A minibinder against a Bet v I-like protein

The surface covered by the binder was made of a long helix near the target's C-terminus, a neighbouring glycine-rich loop and parts of several strands. It belonged to a Bet v I/Major latex protein domain-containing protein from Jaapia argillacea MUCL 33604. All structures and effects on binding described here were inferred by computation, and none was observed in an experiment.

Target sequence: MVNYAVSATRVIPSHVTKAQAWSALKDSARNPVGFGGITECTILSESENGTELVRKLVRMGKEYTQVVTLFEPTWYKAKSQDPNSEVTIILSSDKEGVNYITFTFHWIHPDVKAGSEQDKQMAAQYEGIVNNAVESAVQSMDGRNKV

Starting sequence of the 94-residue binder: SERKLTREEAREEFRRELKNAAKFYKAFAENGGSSAFFSGAPLTKEEILIAFAKFLAVFAKRFKARLKDASDDSKELVDNLAYDAAYDFARYLR

Structure prediction before any mutation:
Amino acid sequence: MVNYAVSATRVIPSHVTKAQAWSALKDSARNPVGFGGITECTILSESENGTELVRKLVRMGKEYTQVVTLFEPTWYKAKSQDPNSEVTIILSSDKEGVNYITFTFHWIHPDVKAGSEQDKQMAAQYEGIVNNAVESAVQSMDGRNKV
Amino acid sequence: SERKLTREEAREEFRRELKNAAKFYKAFAENGGSSAFFSGAPLTKEEILIAFAKFLAVFAKRFKARLKDASDDSKELVDNLAYDAAYDFARYLR
């Protein structure tokens, strides 16, 4: 059994406000098609104030279900039981007012042997995935908010 | 939710999104076809290519629906960009 926990951070372009970045994340919760190989998304349920939803995704031909929790205006969480995984996306600012977006991924693989070749390959894969995901999110935010 | 795009906006945004998708699928190929998102056997290069092609077909269809100008020329632009991305990815896999 191996746990993979990875994170990556990018600067949000200065013309994209934190509110605009949050709006993009909120939209992706309901319509993630085009990110991470997702080809279908169905909203199974949604809380009355829209802060929690259950969605079914198809990624590379396989279905799984996530509970998405939105803690407006900074914290996006998507959790799945099968596979046992959690994605957290955080918007933050530094003292100079520069905005940042951080993706974190945590996966548990009960059938992967620690130190195996599969373990090494998956660790490298998760590093690539988290970096590509945060970069894609920044590029999407940039494209949505061009003047 | 989805804003409409001019032809030039479509070229720029779709090309960018295709590059991001290709990077995602390349990660699987470069790590021996192991899937961080699935349990089970690693995907072969052919399976990764097929999955990418299926994704591009869905993505192109959705992107064409966002075109402000729904002309045949604008739709063909989107289809050609998707075809080029699939072709380049197939060459990458060799």
């Amino acid at each position: 059994m191996v746990n993979y926990a990875v994170s990556a951070t990018r600067v949000i372009p200065s013309h994209v406000t934190k509110a605009q970045a949050w709006s993009a994340l909120k939209d992706s919760a309901r319509n993630p098609v085009g990110f991470g190989g997702i080809t279908e998304c169905t909203i199974l349920s949604e809380s009355e104030n829209g802060t929690e939803l259950v969605r079914k995704l198809v990624r590379m031909g396989k279905e799984y279900t996530q509970v998405v929790t939105l803690f407006e205006p900074t914290w996006y969480k998507a959790k799945s039981q099968d596979p046992n995984s959690e994605v957290t996306i955080i918007l933050s600012s530094d003292k100079e007012g520069v905005n940042y977006i951080t993706f974190t991924f945590h996966w548990i693989h009960p059938d992967v042997k620690a130190g195996s070749e599969q373990d090494k390959q998956m660790a490298a894969q998760y590093e690539g995935i988290v970096n590509n995901a945060v970069e894609s999110a920044v590029q999407s935010m940039d494209g949505r908010n061009k003047v | 939710s989805e804003r409409k795009l001019t032809r030039e906006e479509a070229r720029e945004e779709f090309r960018r999104e295709l590059k991001n998708a290709a990077k995602f699928y390349k990660a699987f190929a470069e790590n021996g076809g192991s899937s961080a998102f699935f349990s089970g056997a690693p995907l072969t290069k052919e399976e990764i290519l097929i999955a990418f092609a299926k994704f591009l077909a869905v993505f192109a269809k959705r992107f064409k629906a966002r075109l402000k100008d729904a002309s045949d020329d604008s739709k063909e632009l989107v289809d050609n960009l998707a075809y080029d991305a699939a072709y380049d990815f197939a060459r990458y896999l060799r």

Each round made one or more swaps in the baseline, the best design up to that point. The starting design could not be placed on the target with confidence, so its residues had no dependable contacts.

The first round combined F24P and F28Y, in the binder's first helix, with S35G in the following loop. The design ranked worse, its placement remained uncertain, and the swaps were dropped. Proline within a helix removes a backbone hydrogen bond and glycine loosens a loop, but no single swap could be blamed.

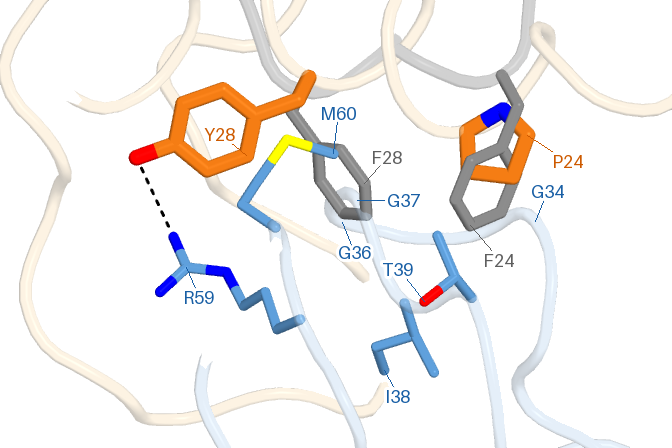
F24P and F28Y near target G34, G36 to T39, R59 and M60, with the old binder laid onto the new pose, old side chains in gray, new ones in orange and target residues in blue. Throughout, dashed lines are the polar contacts of just the one model drawn; the discussion ignores those that don't recur across predictions.

Round two tried R16Y in the first helix, exchanging a positive charge with no known partner for an aromatic ring. Predicted affinity was about the same. No reliable pose emerged, and the arginine stayed.

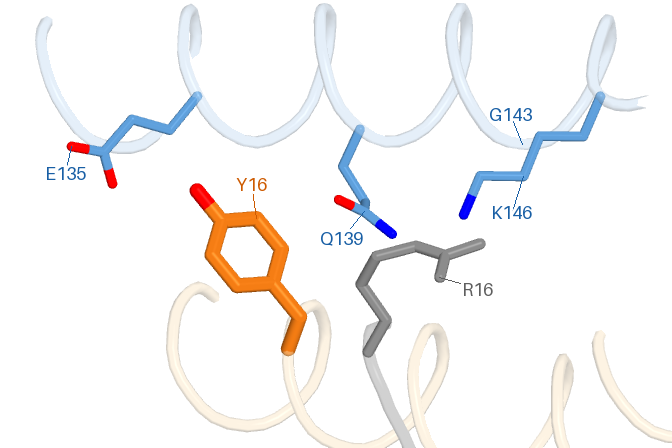
R16Y with target E135, Q139, G143 and K146.

In round three, V58L lengthened a hydrophobic side chain in the second helix, again at a position without established contacts. The variant was a poorer predicted binder and was set aside. Its position on the target was too uncertain to show why.

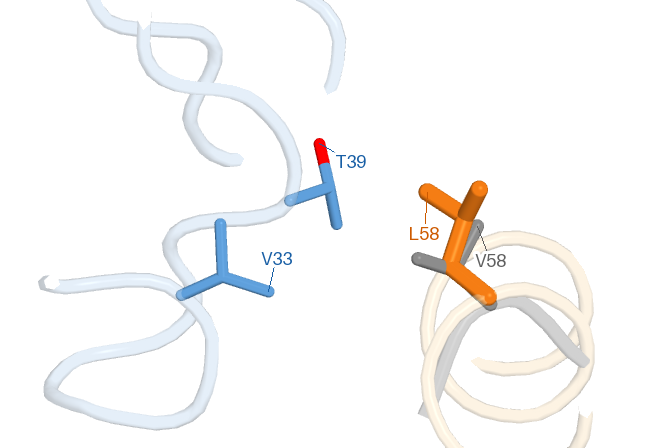
V58L with target V33 and T39.

Round four brought Y25R to the first helix, where the tyrosine had no assignable partner. Predicted affinity fell, and the tyrosine was retained. A flexible, charged chain may have been a poor substitute for a broad ring, although there was still no trustworthy pose to support that idea.

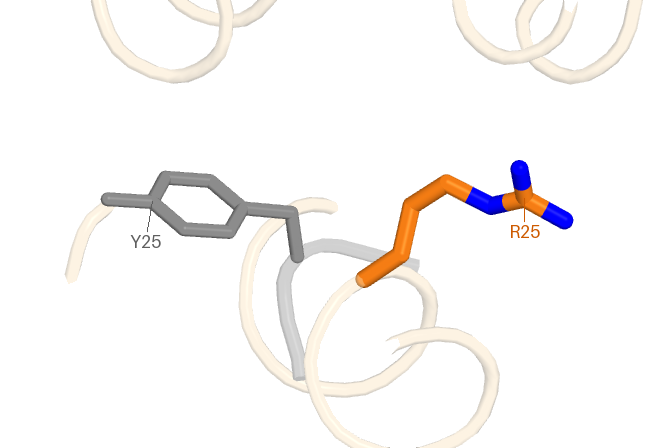
Y25R, with the old binder laid onto the new pose and no target residue near enough to be drawn.

Round five changed binder F24 alone, with F24H, while its contacts were still undefined. This design ranked worse, found no settled placement and was discarded. Histidine is smaller and more polar than phenylalanine, so the position may have needed a large nonpolar ring.

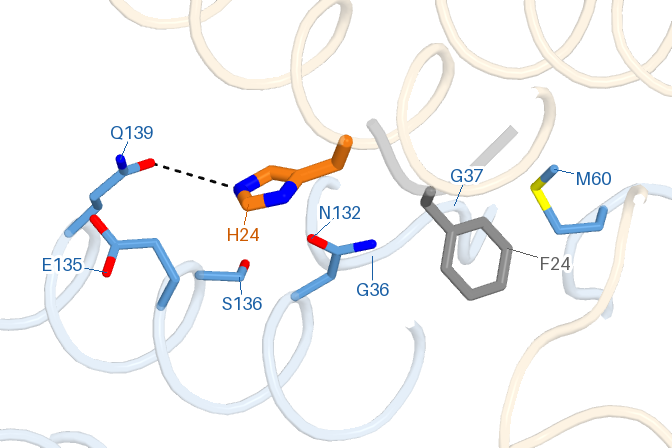
F24H with target G36, G37, M60, N132, E135, S136 and Q139.

The swap in round six was F55Q, at a second-helix phenylalanine with no defined contacts. Predicted affinity rose, and the variant became the baseline. The binder now had a credible pose, in which Q55 lay against target G34, G37 and T39 and formed a hydrogen bond to the backbone of target I38. Glycine-rich loops leave their peptide groups accessible, and a glutamine amide can pair with them as a phenyl ring cannot. That pairing probably helped to locate the binder.

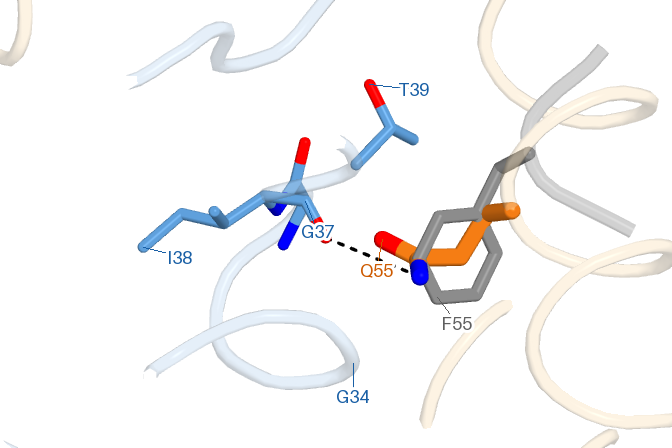
F55Q with target G34, G37, I38 and T39.

Round seven made A27I in the first helix, where the alanine only grazed target Q125. The result was expected to be a much stronger binder, and the swap was carried forward. I27 rested on Q125, G128 and I129 of the target helix, and the backbone of binder A36 gained a hydrogen bond to Q125. A glycine leaves a shallow hollow on the face of a helix, and the branched isoleucine appeared to fill the space over G128 that alanine had been too short to reach.

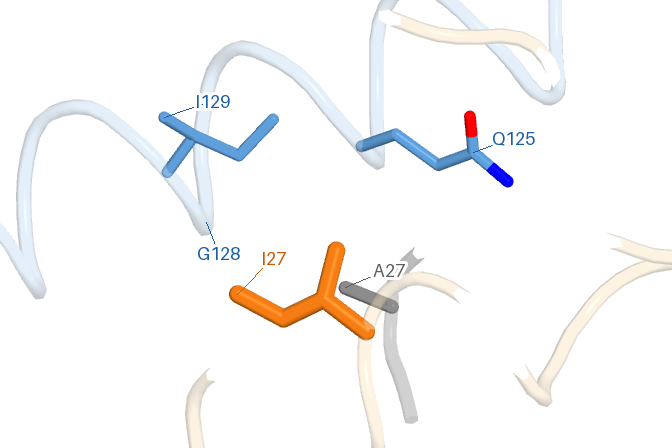
A27I with target Q125, G128 and I129.

Round eight tested R3Y in the binder's N-terminal loop, where the arginine brushed target G143 and K146. The ranking hardly moved, and the baseline stood. The tyrosine lay on target K146 and V147, while binder N31 picked up a contact with target Q125. Packing against the very end of the target chain, which may be mobile, seemed to be worth little.

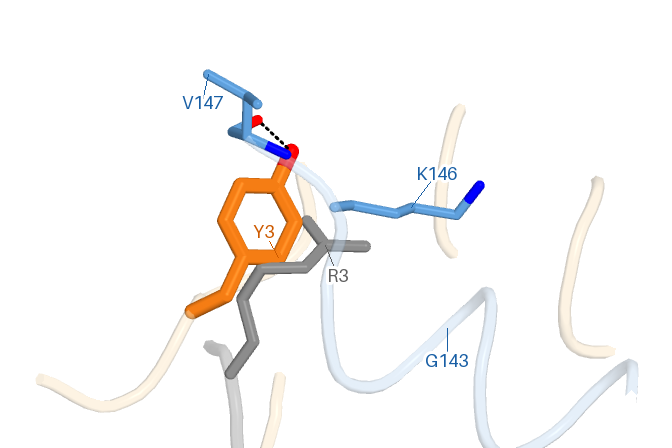
R3Y with target G143, K146 and V147.

In round nine, E17R reversed the charge of a first-helix residue that had no lasting contact with the target. Predicted affinity was higher, and the arginine was adopted. R17 packed against target Q139, and nearby binder N20 gained a contact with target E135 and a hydrogen bond to the backbone of target N132. No salt bridge appeared, so the benefit may have come from the arginine's longer reach and a closer seating of this part of the helix.

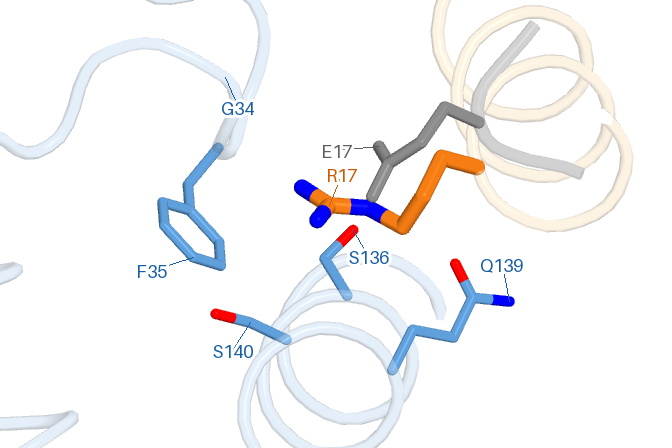
E17R with target G34, F35, S136, Q139 and S140.

Round ten returned to binder V58, which now sat against target V33, with V58I. Predicted affinity fell, so the valine stayed. The isoleucine reached target T39 as well as V33, but binder Q55 lost its contact with T39 and its hydrogen bond to the backbone of I38. Binder N20 shifted from target E135 to S136, and binder R3 settled on target K146. Both leucine and isoleucine had now ranked below valine, suggesting little room for extra bulk. Here the larger side chain seemed to displace a useful neighbour.

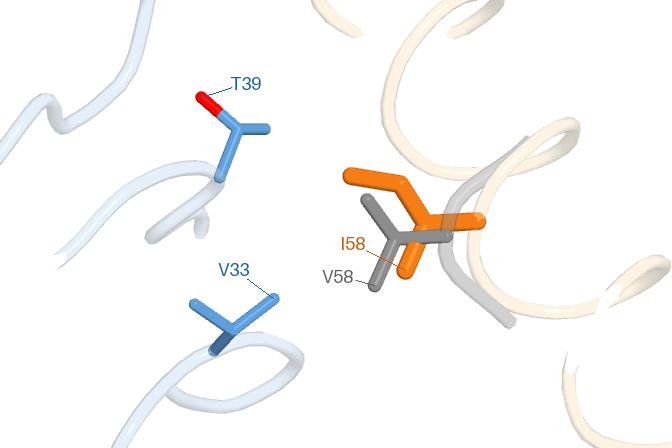
V58I with target V33 and T39.

Round eleven joined N20L, F37L and F59I. In the first helix, binder N20 had hydrogen-bonded to target N132 and S136 and packed against E135 and Q139. In the loop, binder F37 had touched target R59, W107 and I129, with a backbone hydrogen bond to Y64. In the second helix, binder F59 had covered target G34. The combination was a better predicted binder and became the baseline.

L20 gave up the side-chain hydrogen bonds but kept a backbone bond to target N132 and lay across E135, S136 and Q139. L37 retained target W107 and I129, and I59 stayed on G34. Binder R17 traded its packing on target Q139 for a backbone hydrogen bond to it and also bonded to the backbone of G34. Binder R62 bonded to the backbone of target N31, while binder Q55 lost touch with T39. Leucine favors helices more than asparagine does, and the smaller residues at 37 and 59 may have allowed a closer fit, but the three effects could not be separated.

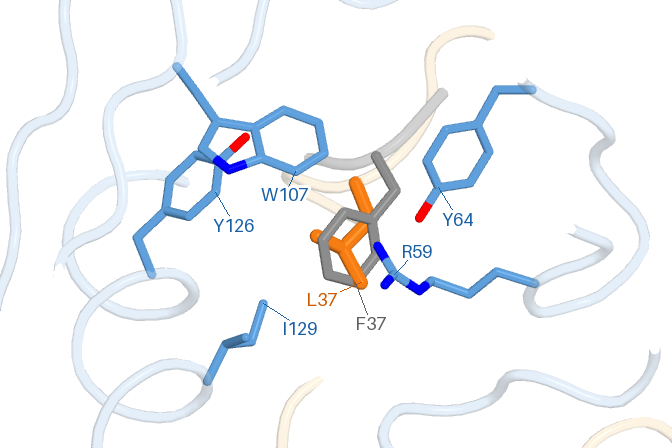
F37L with target R59, Y64, W107, Y126 and I129.

Round twelve introduced G33Y at a binder loop position with no steady partner. Predicted affinity was essentially unchanged, and the swap was not kept. The ring only skimmed target Q121. Binder F38 gained a contact with target R59 while binder A36 lost its backbone bond to Q125, changes that may have offset each other.

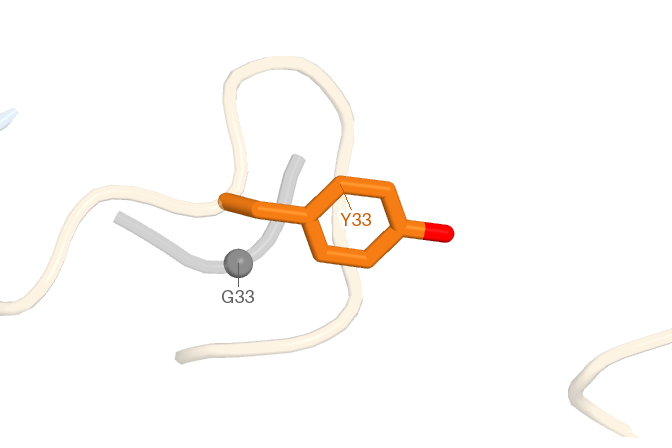
G33Y, with no target residue close enough to be drawn.

Round thirteen grouped F28A, A36Y and R66Y. Binder F28 had packed against target M60, Q125 and I129. Binder A36 had touched target Q125 and Y126, bonding to Q125 through its backbone, and binder R66, in the second helix, had just reached target G143. This design was expected to be a weaker binder, and all three swaps were abandoned.

A28 kept only target M60, and Y66 found no stable partner. Y36 moved to target Q118 and M122, with a backbone hydrogen bond to H109. Among other shifts, binder L37 exchanged target W107 for Q125 and Y126, and binder R17 lost its bond to Q139. Removing a ring that bridged two parts of the target was a plausible cost, though it was never tested alone.

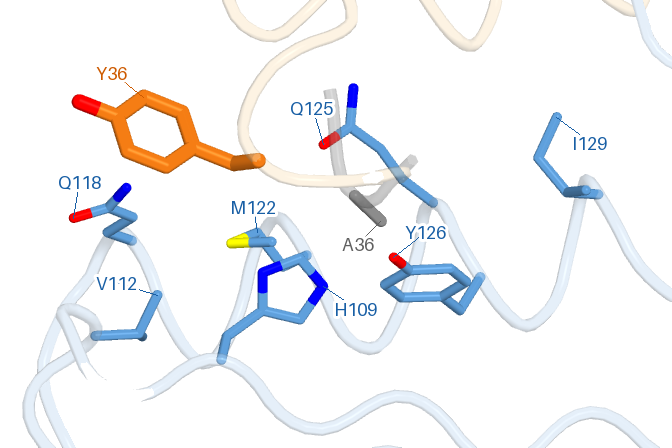
A36Y with target H109, V112, Q118, M122, Q125, Y126 and I129.

Round fourteen made A36K, S39G and R62Q. Binder A36 again started against target Q125 and Y126, S39 in the same loop lightly touched target K62, and R62 in the second helix bonded to the backbones of target N31 and V33. Predicted affinity rose, and the set was carried forward.

K36 formed a salt bridge with target D111 and packed on M122, a pairing suited to lysine's charged tip and nonpolar stem. G39 came loosely into range of target K62, P83, W107, H109 and Y126, and Q62 kept the bond to V33. Binder S35 gained a hydrogen bond to target Q125, and binder L37 moved from W107 to Q125 and Y126. Binder F24 lost target N132, and binder F28 lost I129. The salt bridge and a more pliable loop may both have helped, but neither was isolated.

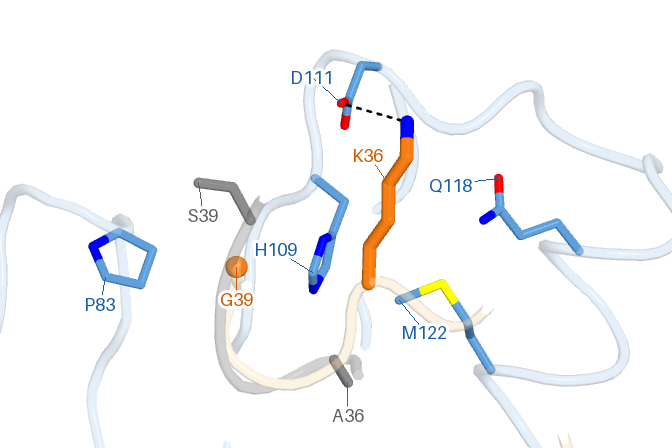
A36K and S39G with target P83, H109, D111, Q118 and M122, the old binder laid onto the new pose.

Round fifteen tried E30S at a first-helix glutamate that made no consistent contact. The design ranked about level with the baseline and was not adopted. The serine hydrogen-bonded to target Q125, but an exposed bond must compete with water, which may explain why it added so little.

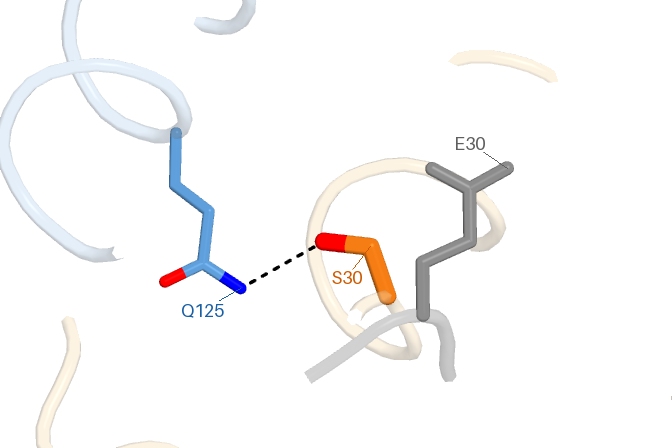
E30S with target Q125.

The best design overall came from round fourteen and carried E17R, N20L, A27I, A36K, F37L, S39G, F55Q, F59I and R62Q. It ranked far better than the start, and its interface was predicted with confidence.

Final sequence: SERKLTREEAREEFRRRLKLAAKFYKIFAENGGSSKLFGGAPLTKEEILIAFAKQLAVIAKQFKARLKDASDDSKELVDNLAYDAAYDFARYLR

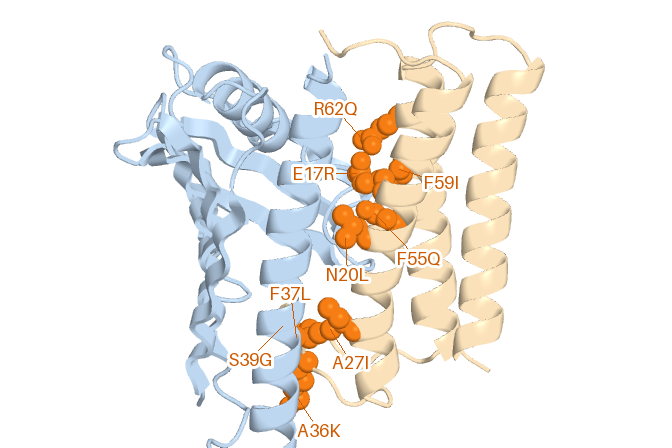
The whole final complex, with the target in pale blue, the binder in pale orange and the side chains that differ from the start as orange spheres.

Against this target, the predictions favored nonpolar packing on the long helix and hydrogen bonding to the backbone of the glycine-rich loop. The clearest preferences in the binder were a branched hydrophobe at 27, over target G128 and I129, a glutamine at 55 against the loop, and an arginine at 17 near target Q139. Leucines at 20 and 37, isoleucine at 59, glycine at 39, glutamine at 62 and a lysine at 36 facing target D111 were favored only as members of groups. The original aromatics completed the modelled interface, with binder F24 on target G36, G37 and I129, binder Y25 and F28 on M60, and binder F38 among R59, W107, Y126 and I129.

The predictions argued against enlarging binder V58 and, with less certainty about the cause, against replacing the aromatics at 24, 25 and 28. Tyrosine at 3, 16 or 33 and serine at 30 brought no predicted gain, even where they added a contact.